Nanobody variants against ribosomal protein L29 from Candidatus Peregrinibacteria

The target is the 50S ribosomal protein L29 from an unclassified member of Candidatus Peregrinibacteria, and the binder is a nanobody.

Target sequence: MAESKIKQLVENAAFLTQDQKAKMLRLTAKMTPEKLTQIEQFFENTQRDIADMIRVQNAKRQKITSKNG

Starting nanobody, the first parent sequence: QVQLQESGGGLVQAGGSLRLSCAASGRTISNYQIGWYRQAPGKERELVATISFRGRTNYADSVRGRFTIARDNAKNTVYLQMNSLNPEDTAVYYCNALLYAPGTGELYDYWGQGTQVTVSS

Computed backbone of the complex, before any changes:
Amino acid sequence: MAESKIKQLVENAAFLTQDQKAKMLRLTAKMTPEKLTQIEQFFENTQRDIADMIRVQNAKRQKITSKNG
Amino acid sequence: QVQLQESGGGLVQAGGSLRLSCAASGRTISNYQIGWYRQAPGKERELVATISFRGRTNYADSVRGRFTIARDNAKNTVYLQMNSLNPEDTAVYYCNALLYAPGTGELYDYWGQGTQVTVSS
């Protein structure tokens, strides 16, 4: 159950390559429930941070494109 | 190596406030996720609040609206402002710094020694 959630979070992590996903999944197989919860929160925060960064960068590109266009 | 030192704990009456500090040494923690955890006697340690490397905050439901986590990267320090304290907030509070290095596959996970917060009725 907690392991199942972490598997989805890792597999959907846009900031990891497939090899990096595999390494993280191997690490999670050895983790306590407390550590798994900690890592789940970490991946949720990181994915949201990256989404925010992409949104800010897209807004900057739109402003540049509007000025040139 | 990162060493974390909590401070600011103590005895406070219900309804009062405390500000905990977590000072880091050895390395800058600006790219770490920082968390505050607490453990009351006979209970499992529980998450209180986190702040991501980009400043995103998350809170346990039991403290939302009362506690605020903030980081000061220039001082290499993270704070937990605790307002409207009640006796159920009594615990040892621990600071945690977490970083995952995808290139090497290493997980860096550092803990402080804890600071006691006691809320009397």
């Amino acid at each position: 159950m907690a392991e199942s959630k972490i598997k989805q979070l890792v597999e959907n992590a846009a900031f990891l390559t497939q090899d990096q996903k595999a390494k993280m999944l191997r690490l999670t197989a050895k983790m306590t429930p407390e550590k798994l919860t900690q890592i789940e929160q970490f991946f949720e925060n990181t994915q949201r941070d990256i989404a925010d960064m992409i949104r800010v960068q897209n807004a900057k590109r739109q402003k540049i494109t509007s000025k040139n266009g | 190596q990162v060493q974390l030192q909590e401070s600011g704990g103590g005895l406070v009456q219900a309804g009062g406030s405390l500000r905990l500090s977590c000072a880091a040494s050895g390395r800058t923690i600006s790219n770490y996720q920082i968390g505050w955890y607490r453990q009351a006697p006979g209970k499992e340690r529980e998450l209180v609040a986190t702040i991501s490397f980009r400043g995103r905050t998350n809170y346990a439901d039991s403290v939302r609206g009362r506690f605020t986590i903030a980081r000061d990267n220039a001082k290499n320090t993270v704070y937990l402002q605790m307002n409207s304290l009640n006796p159920e907030d009594t615990a040892v509070y621990y600071c945690n710094a977490l970083l995952y290095a995808p290139g090497t596959g290493e997980l860096y996970d550092y803990w402080g020694q804890g600071t006691q917060v006691t809320v009397s009725s």

Every structure and every outcome below is a prediction model's opinion of the interface, and none was measured in a laboratory. Residues are numbered straight along each chain, not by an antibody scheme.

The first mutant carried phenylalanine in place of Arg54, in CDR2. In the parent sequence Arg54 packed against Asp49 and Met53 of the target. As a variant of the parent, it was predicted to be an equally effective binder, so the parent stayed as it was. Phe54 still lay against Asp49 and Met53, reached Asp52 as well, and made a hydrogen bond to Asp49 through its backbone. The retained packing probably made up for the lost positive charge.

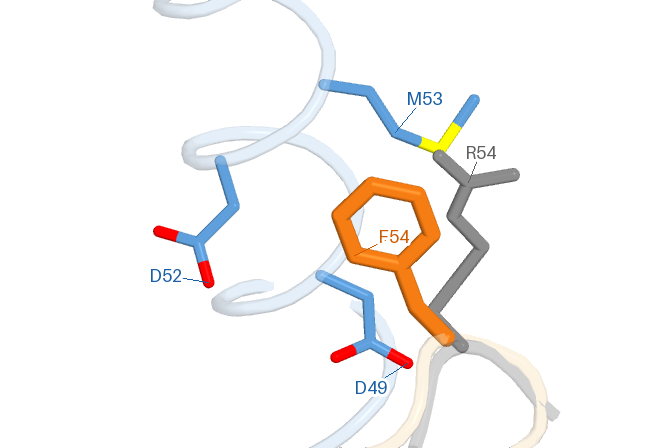
Phenylalanine in place of Arg54, with the old side chain in gray, the new one in orange, and target residues Asp49, Asp52 and Met53 in blue. Only one of the repeated predictions is pictured each time, with dashes for its possible hydrogen bonds; the text counts only contacts that most of the models share.

The next mutation put aspartate in place of Glu106, in CDR3. Glu106 had no lasting contact with the target. The mutant was expected to bind the target just as the parent sequence did, and it was not carried forward. Asp106 found no lasting contact either. The two side chains carry the same charge and differ only in length, so a neutral result is unsurprising at a position that touched nothing.

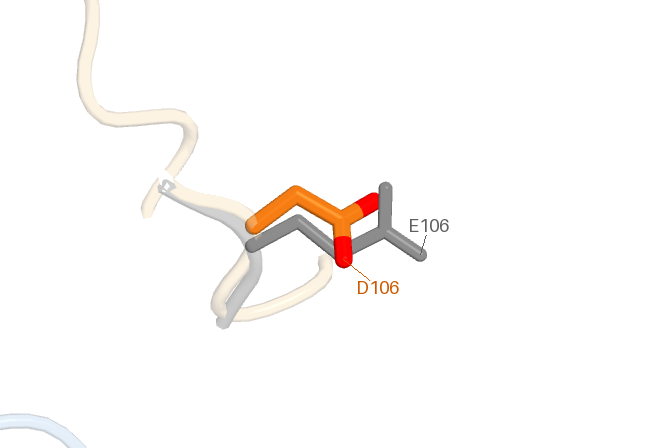
Aspartate in place of Glu106, where no target residue is close enough to be drawn.

Glutamine in place of Asn58 came next, in CDR2. Asn58 packed on the target's Gln41 and hydrogen-bonded to Asn45. In this variant, modelled recognition of the target was intact, and the parent sequence was kept. Gln58 held the hydrogen bond to Asn45 but no longer packed on Gln41, while the backbone of Thr104 in CDR3 gained a hydrogen bond to Lys23. Both side chains are polar amides, which probably explains why the longer one could stand in for the shorter.

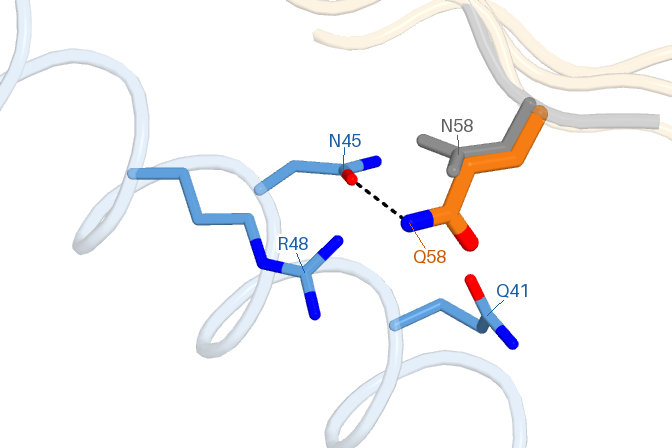
Glutamine in place of Asn58, with target residues Gln41, Asn45 and Arg48.

A triple mutant combined histidine in place of Ser52, glutamate in place of Arg56 and methionine in place of Tyr100. Ser52 hydrogen-bonded to Asp49. Arg56, also in CDR2, formed salt bridges with Asp49 and Asp52 and packed on Asn45 and Arg48. Tyr100, in CDR3, packed on Met24 and Phe42. If these mutations were made, predicted binding would probably be severely compromised, so none was kept. The model could not settle on a placement for the complex, leaving no new contacts to read. Glu56 would have set a negative charge near two aspartates, a likely contributor, though the three changes cannot be separated.

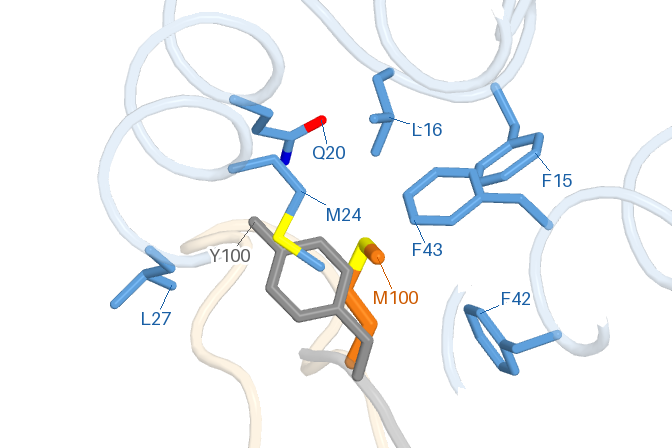
Methionine in place of Tyr100, one of the three mutations, with target residues including Leu16, Met24 and Phe42.

Another triple mutant had tyrosine in place of Arg56, tryptophan in place of Gly105 and arginine in place of Leu107. Arg56 made the salt bridges to Asp49 and Asp52. In CDR3, Gly105 sat at the edge of Lys23 and Leu27, and Leu107 packed on Ile39. The combined change was predicted to hurt binding badly, and the parent sequence stood. No reliable arrangement emerged. Tyr56 lacks the positive charge that had faced the aspartates, and Arg107 would bring charge to a greasy contact; either could have contributed, as could the bulky Trp105.

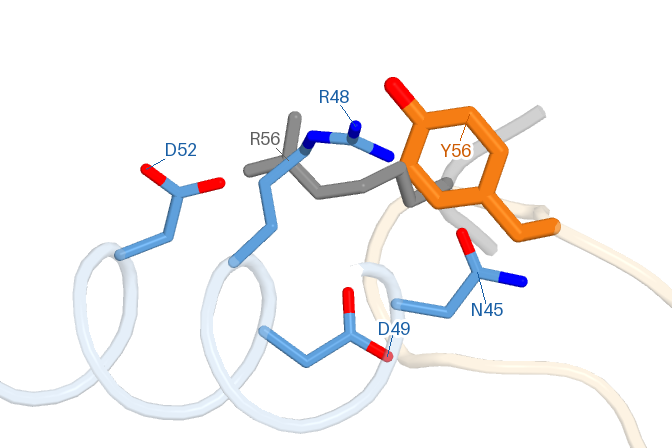
Tyrosine in place of Arg56, one of the three mutations, with target residues Asn45, Arg48, Asp49 and Asp52.

The following mutant carried isoleucine in place of Arg56, proline in place of Tyr100 and arginine in place of Pro102. Arg56 and Tyr100 had the contacts already described, and Pro102, in CDR3, packed on Leu16 and Gln20. With all three in place, the binder was predicted to bind the target far less readily, and the parent was unchanged. Again the modelled complex was too uncertain to give contacts. Ile56 cannot form a salt bridge and Pro100 has no aromatic ring, so both losses may have mattered, but the share of each is unknown.

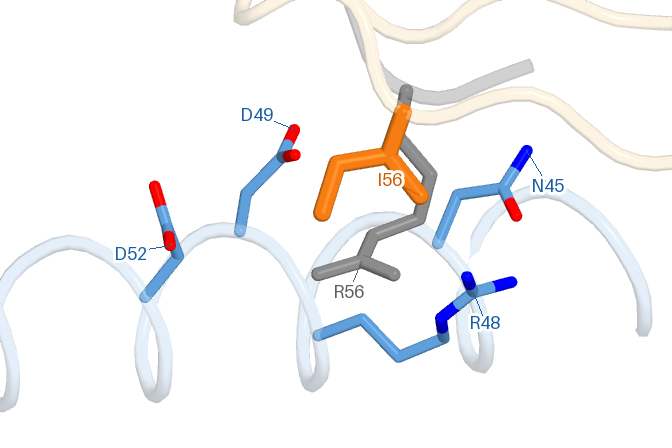
Isoleucine in place of Arg56, one of the three mutations, with target residues Asn45, Arg48, Asp49 and Asp52.

Next came glutamine in place of Asn58, methionine in place of Pro102 and aspartate in place of Glu106, together. Asn58 touched Gln41 and Asn45, Pro102 packed on Leu16 and Gln20, and Glu106 touched nothing lastingly. As a variant of the parent sequence, this was predicted to be a stronger binder, and it became the new parent with all three mutations carried forward. Gln58 hydrogen-bonded to both Gln41 and Asn45. Met102 packed on Phe15, with a backbone hydrogen bond to Gln20, and Asp106 formed a salt bridge with Lys23. The backbones of Arg54 and Thr104 also gained hydrogen bonds, to Asp49 and Lys23. The changes at 58 and 106 had each been neutral alone, so the gain came either from Met102, never tried by itself, or from the combination.

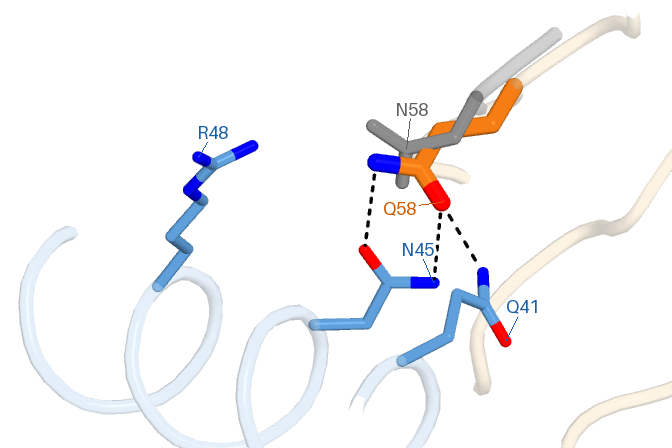
Glutamine in place of Asn58, one of the three mutations, with target residues Gln41, Asn45 and Arg48.

On this new parent, a mutant combined serine in place of Asn96, tryptophan in place of Thr104 and arginine in place of Gly105, all in CDR3. Asn96 hydrogen-bonded to Gln38, Thr104 reached Lys23 through its backbone, and Gly105 only brushed Gln20 and Lys23. The mutant should, by prediction, bind the target far less avidly than the parent sequence, which was retained. No trustworthy placement was found. Two large side chains had replaced small ones beside Lys23, and crowding is a plausible cause; the altered Asn96 may also have counted.

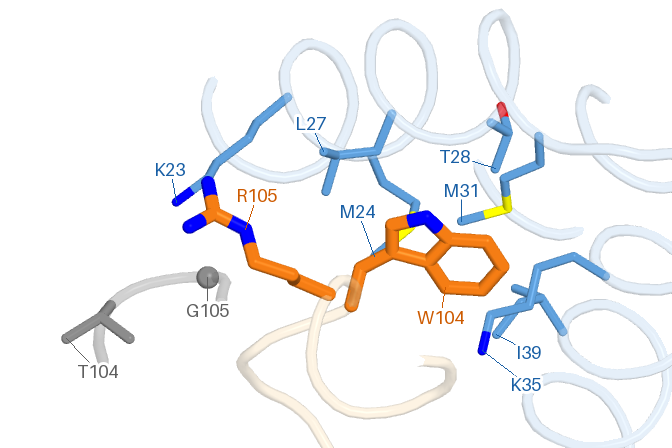
Tryptophan in place of Thr104 and arginine in place of Gly105, laid onto the earlier design's pose, with target residues including Lys23, Met24 and Leu27.

Proline in place of Phe53 was tried alone. Phe53 is in CDR2 and packed on the target's Asp49. In this variant, predicted recognition of the target was far poorer, so Phe53 stayed. The model gave no dependable view of the bound state. Proline is smaller, has no aromatic ring and stiffens the backbone, so it may have disturbed the loop that also presents Arg54 and Arg56.

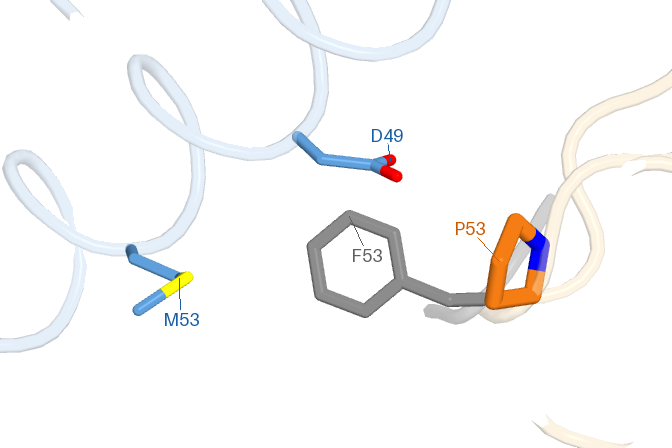
Proline in place of Phe53, with target residues Asp49 and Met53.

The next mutant had tyrosine in place of Ser52, arginine in place of Tyr100 and glutamate in place of Asp106. Ser52 hydrogen-bonded to Asp49, Tyr100 now packed on Leu16, Met24 and Phe42, and Asp106 held its salt bridge with Lys23. If these mutations were made, computed binding would probably be heavily compromised, and the parent sequence remained. The interface could not be modelled with assurance. Arg100 would place a charge where an aromatic ring had met mostly hydrophobic side chains, a likely part of the problem, though not an isolated one.

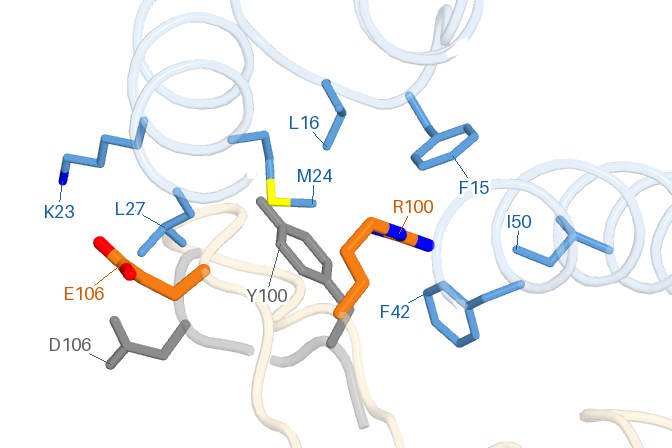
Arginine in place of Tyr100 and glutamate in place of Asp106, with target residues including Leu16, Lys23, Met24 and Phe42.

Phenylalanine in place of Leu98 was a single mutation in CDR3. Leu98 packed on Gln38, Ile39 and Phe42. The change was predicted to hurt binding, and it was dropped. Phe98 kept all three contacts, and Gln33 gained hydrogen bonds to the backbones of Gln38 and Phe42 as well as packing on Gln41. Against that, Phe53 lost Asp49, the backbone of Arg54 lost its hydrogen bond to Asp49, and Tyr100 lost Leu16. The larger ring may have shifted its neighbours slightly.

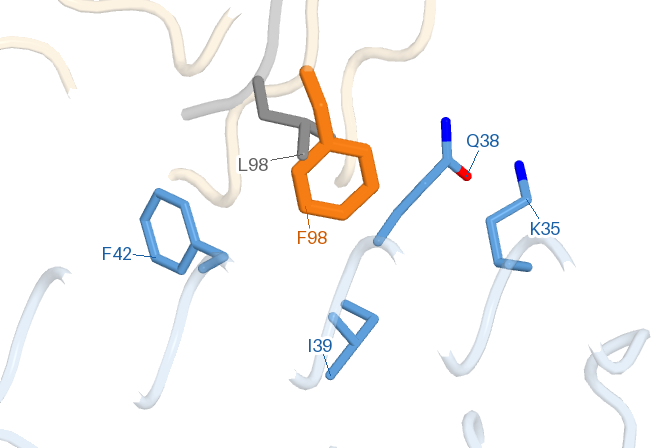
Phenylalanine in place of Leu98, with target residues Lys35, Gln38, Ile39 and Phe42.

Another single mutation put tyrosine in place of Gly105, the CDR3 residue that lay lightly against Gln20 and Lys23. With Tyr105, the binder was predicted to bind the target much less readily, and glycine was kept. No clear bound arrangement resulted. Glycine has no side chain, so the likeliest explanation is that a bulky one does not fit here. This agrees with the earlier combinations containing Trp105 and Arg105.

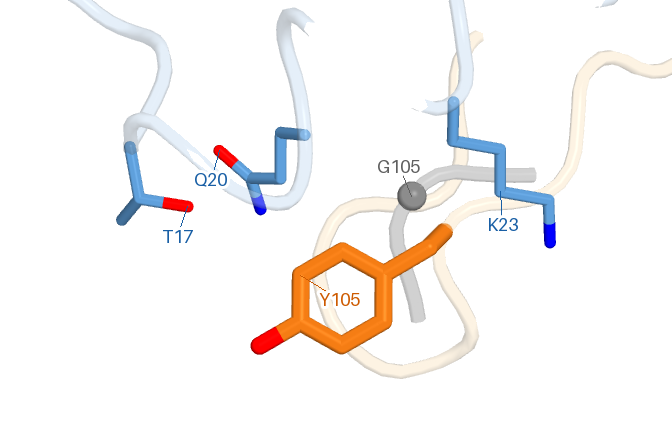
Tyrosine in place of Gly105, with target residues Thr17, Gln20 and Lys23.

Methionine in place of Leu107 followed, also in CDR3. Leu107 packed on Ile39 and Phe42. As a variant of the parent sequence, it was predicted to be a far weaker binder, and leucine stayed. Here the contacts could be read: Met107 packed on Met24 and Ile39 but not Phe42, and the backbone hydrogen bond from Arg54 to Asp49 was gone. Those losses look modest beside so large a drop, and the contacts do not fully explain it.

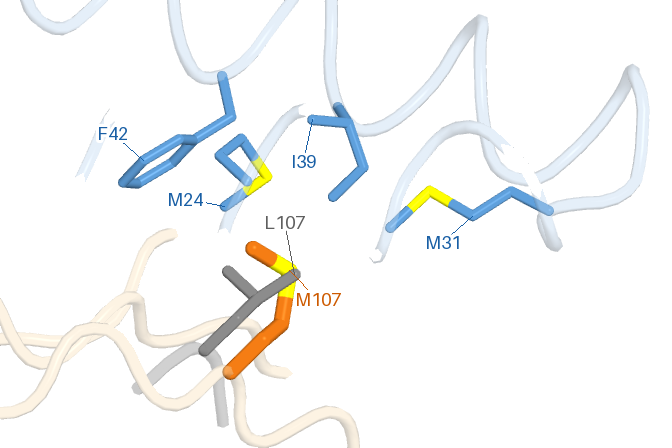
Methionine in place of Leu107, with target residues Met24, Met31, Ile39 and Phe42.

A further triple mutant had lysine in place of Arg56, leucine in place of Asn96 and glutamate in place of Gly103. Arg56 bridged to Asp49 and Asp52, Asn96 hydrogen-bonded to Gln38, and Gly103 had no lasting contact. The mutant was expected to bind the target far less avidly than the parent sequence, so nothing changed. The model offered no confident complex. Lys56 keeps the positive charge, so loss of charge there cannot be the reason; Leu96 cannot replace the polar contact, which may have contributed.

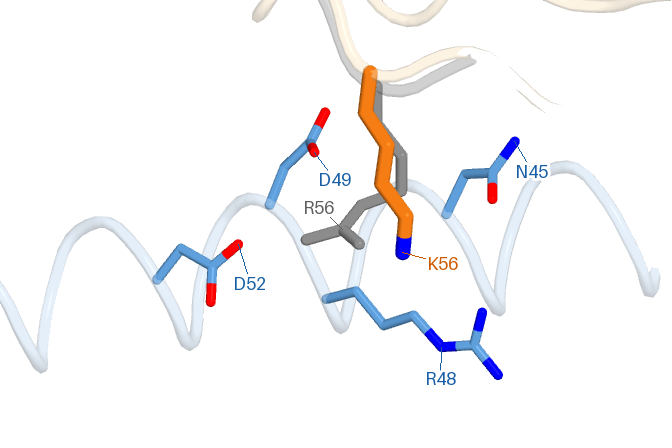
Lysine in place of Arg56, laid onto the earlier design's pose, with target residues Asn45, Arg48, Asp49 and Asp52.

Aspartate in place of Gln33 was a single mutation in CDR1. Gln33 hydrogen-bonded to Gln41 and Asn45 and packed on Phe42. In this variant, predicted recognition of the target was far better, and Asp33 was carried forward in a new parent. Asp33 itself only grazed Gln38 and Phe42. Contacts from Ser52, Phe53 and the Arg54 backbone to Asp49 were lost, while Tyr37, in the framework, packed on Glu34 and hydrogen-bonded to Lys35 and Gln38. The new Tyr37 contacts may account for some of the gain, but the contacts do not show why Asp33 brought them about.

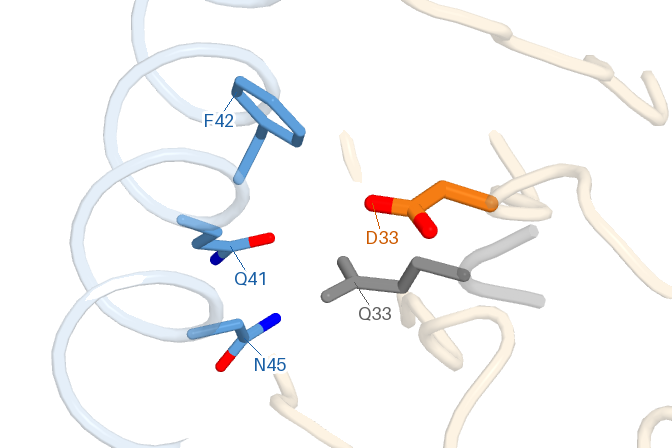
Aspartate in place of Gln33, with target residues Gln41, Phe42 and Asn45.

On that parent, valine in place of Ile34, arginine in place of Gln58 and tyrosine in place of Asn96 were combined. Ile34, in CDR1, lightly met Gln38; Gln58 packed on Gln41 and hydrogen-bonded to Asn45; Asn96 hydrogen-bonded to Lys35 and Gln38. If these mutations were made, predicted binding would probably be greatly compromised, and the parent was kept. No firm placement was available. Tyr96 is much larger than asparagine and may have crowded the site, but the three effects remain entangled.

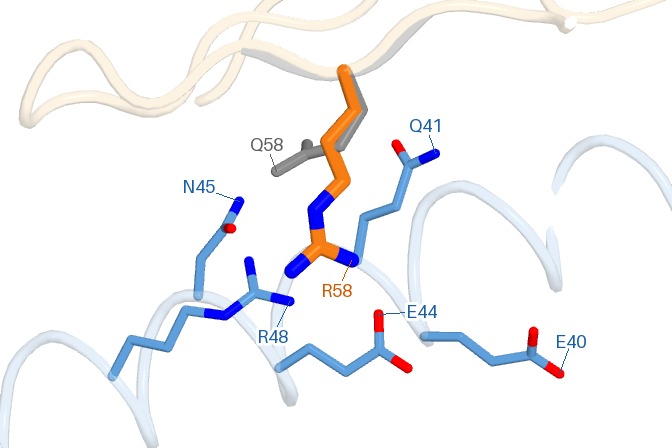
Arginine in place of Gln58, laid onto the earlier design's pose, with target residues including Gln41, Asn45 and Arg48.

Histidine in place of Ile34, leucine in place of Tyr100 and tryptophan in place of Asp106 made up the next mutant. Ile34 lay near Gln38, Tyr100 packed on Leu16, Met24 and Phe42, and Asp106 paired with Lys23. The combined change was predicted to hurt binding severely, and none of it was kept. The modelled complex was again unreliable. Trp106 has no charge to offer Lys23, and Leu100 is greasy but not aromatic; either loss could have contributed.

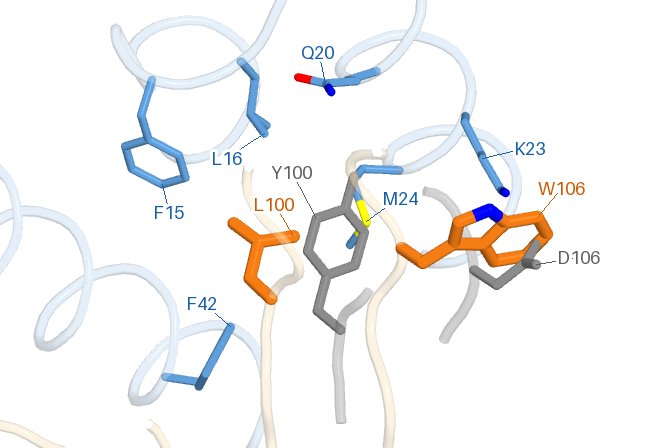
Leucine in place of Tyr100 and tryptophan in place of Asp106, with target residues including Leu16, Lys23, Met24 and Phe42.

Another mutant joined aspartate in place of Tyr100, leucine in place of Asp106 and phenylalanine in place of Leu107. Tyr100 and Asp106 had the contacts just given, and Leu107 lightly touched Leu27, Met31 and Ile39. With these mutations, the binder was predicted to bind the target far less readily, and the parent sequence stood. No credible contacts could be assigned. Asp100 would put a negative charge among hydrophobic residues while Leu106 gave up the pairing with Lys23, so both may have weighed against it.

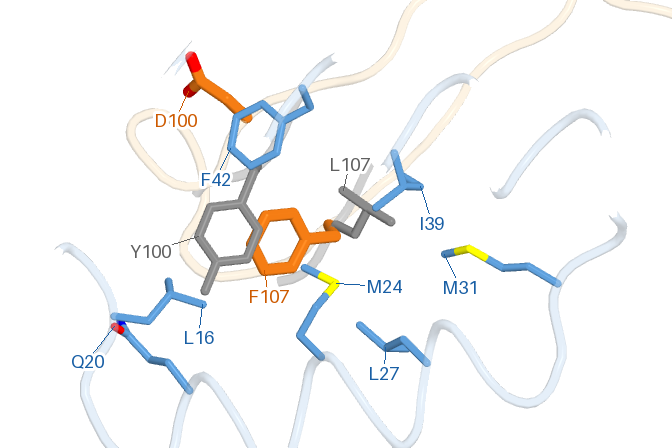
Phenylalanine in place of Leu107 and aspartate in place of Tyr100, laid onto the earlier design's pose, with target residues including Leu16, Met24, Ile39 and Phe42.

The best design overall was therefore the parent carrying Asp33, Gln58, Met102 and Asp106, predicted to bind far better than the starting nanobody.

Final sequence: QVQLQESGGGLVQAGGSLRLSCAASGRTISNYDIGWYRQAPGKERELVATISFRGRTQYADSVRGRFTIARDNAKNTVYLQMNSLNPEDTAVYYCNALLYAMGTGDLYDYWGQGTQVTVSS

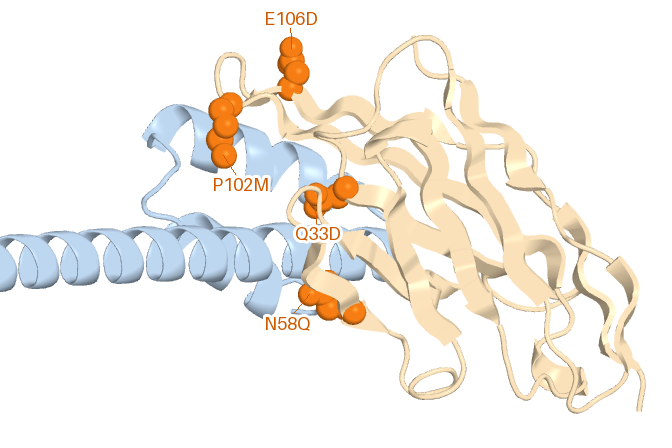
The whole final complex, with the target in pale blue, the binder in pale orange, and the side chains that differ from the start as orange spheres.

What this target wants, as far as the predictions show, is a mix of charge pairing and a well-fitted greasy centre. For the charges, they favor arginine at 56 facing Asp49 and Asp52: glutamate, tyrosine, isoleucine and even lysine appeared there only in failed mutants, though always with other changes. Arg45 pairs with Glu34 and Asp109 with Lys35; neither was varied. Aspartate at 106 pairs with Lys23 in the final design, but it was neutral when introduced alone.

In the centre, the predictions favor leucine at 98 and 107, since phenylalanine at 98 and methionine at 107 each did worse alone. They also favor tyrosine at 100, against Leu16, Met24 and Phe42; every replacement failed, but never in isolation. Met102 reaches Phe15 and belongs to a successful combination, without proof that it drove the gain.

Around this centre, polar side chains suit Gln38, Gln41 and Asn45. Asparagine and glutamine were interchangeable at 58 in the starting design, and asparagine at 96 is the safer choice, since its replacements appeared only in failed combinations. Aspartate at 33 has the clearest support of any change, having been made alone, although its own contacts are slight.

The things to avoid are bulk at 105, where glycine is favored, and proline at 53. Position 54 is more forgiving, at least in the starting design, where phenylalanine matched arginine. Counting contacts is also a poor guide here: Asp33 lost several and was still predicted to be much better, while Phe98 kept all of its own and was predicted to be worse.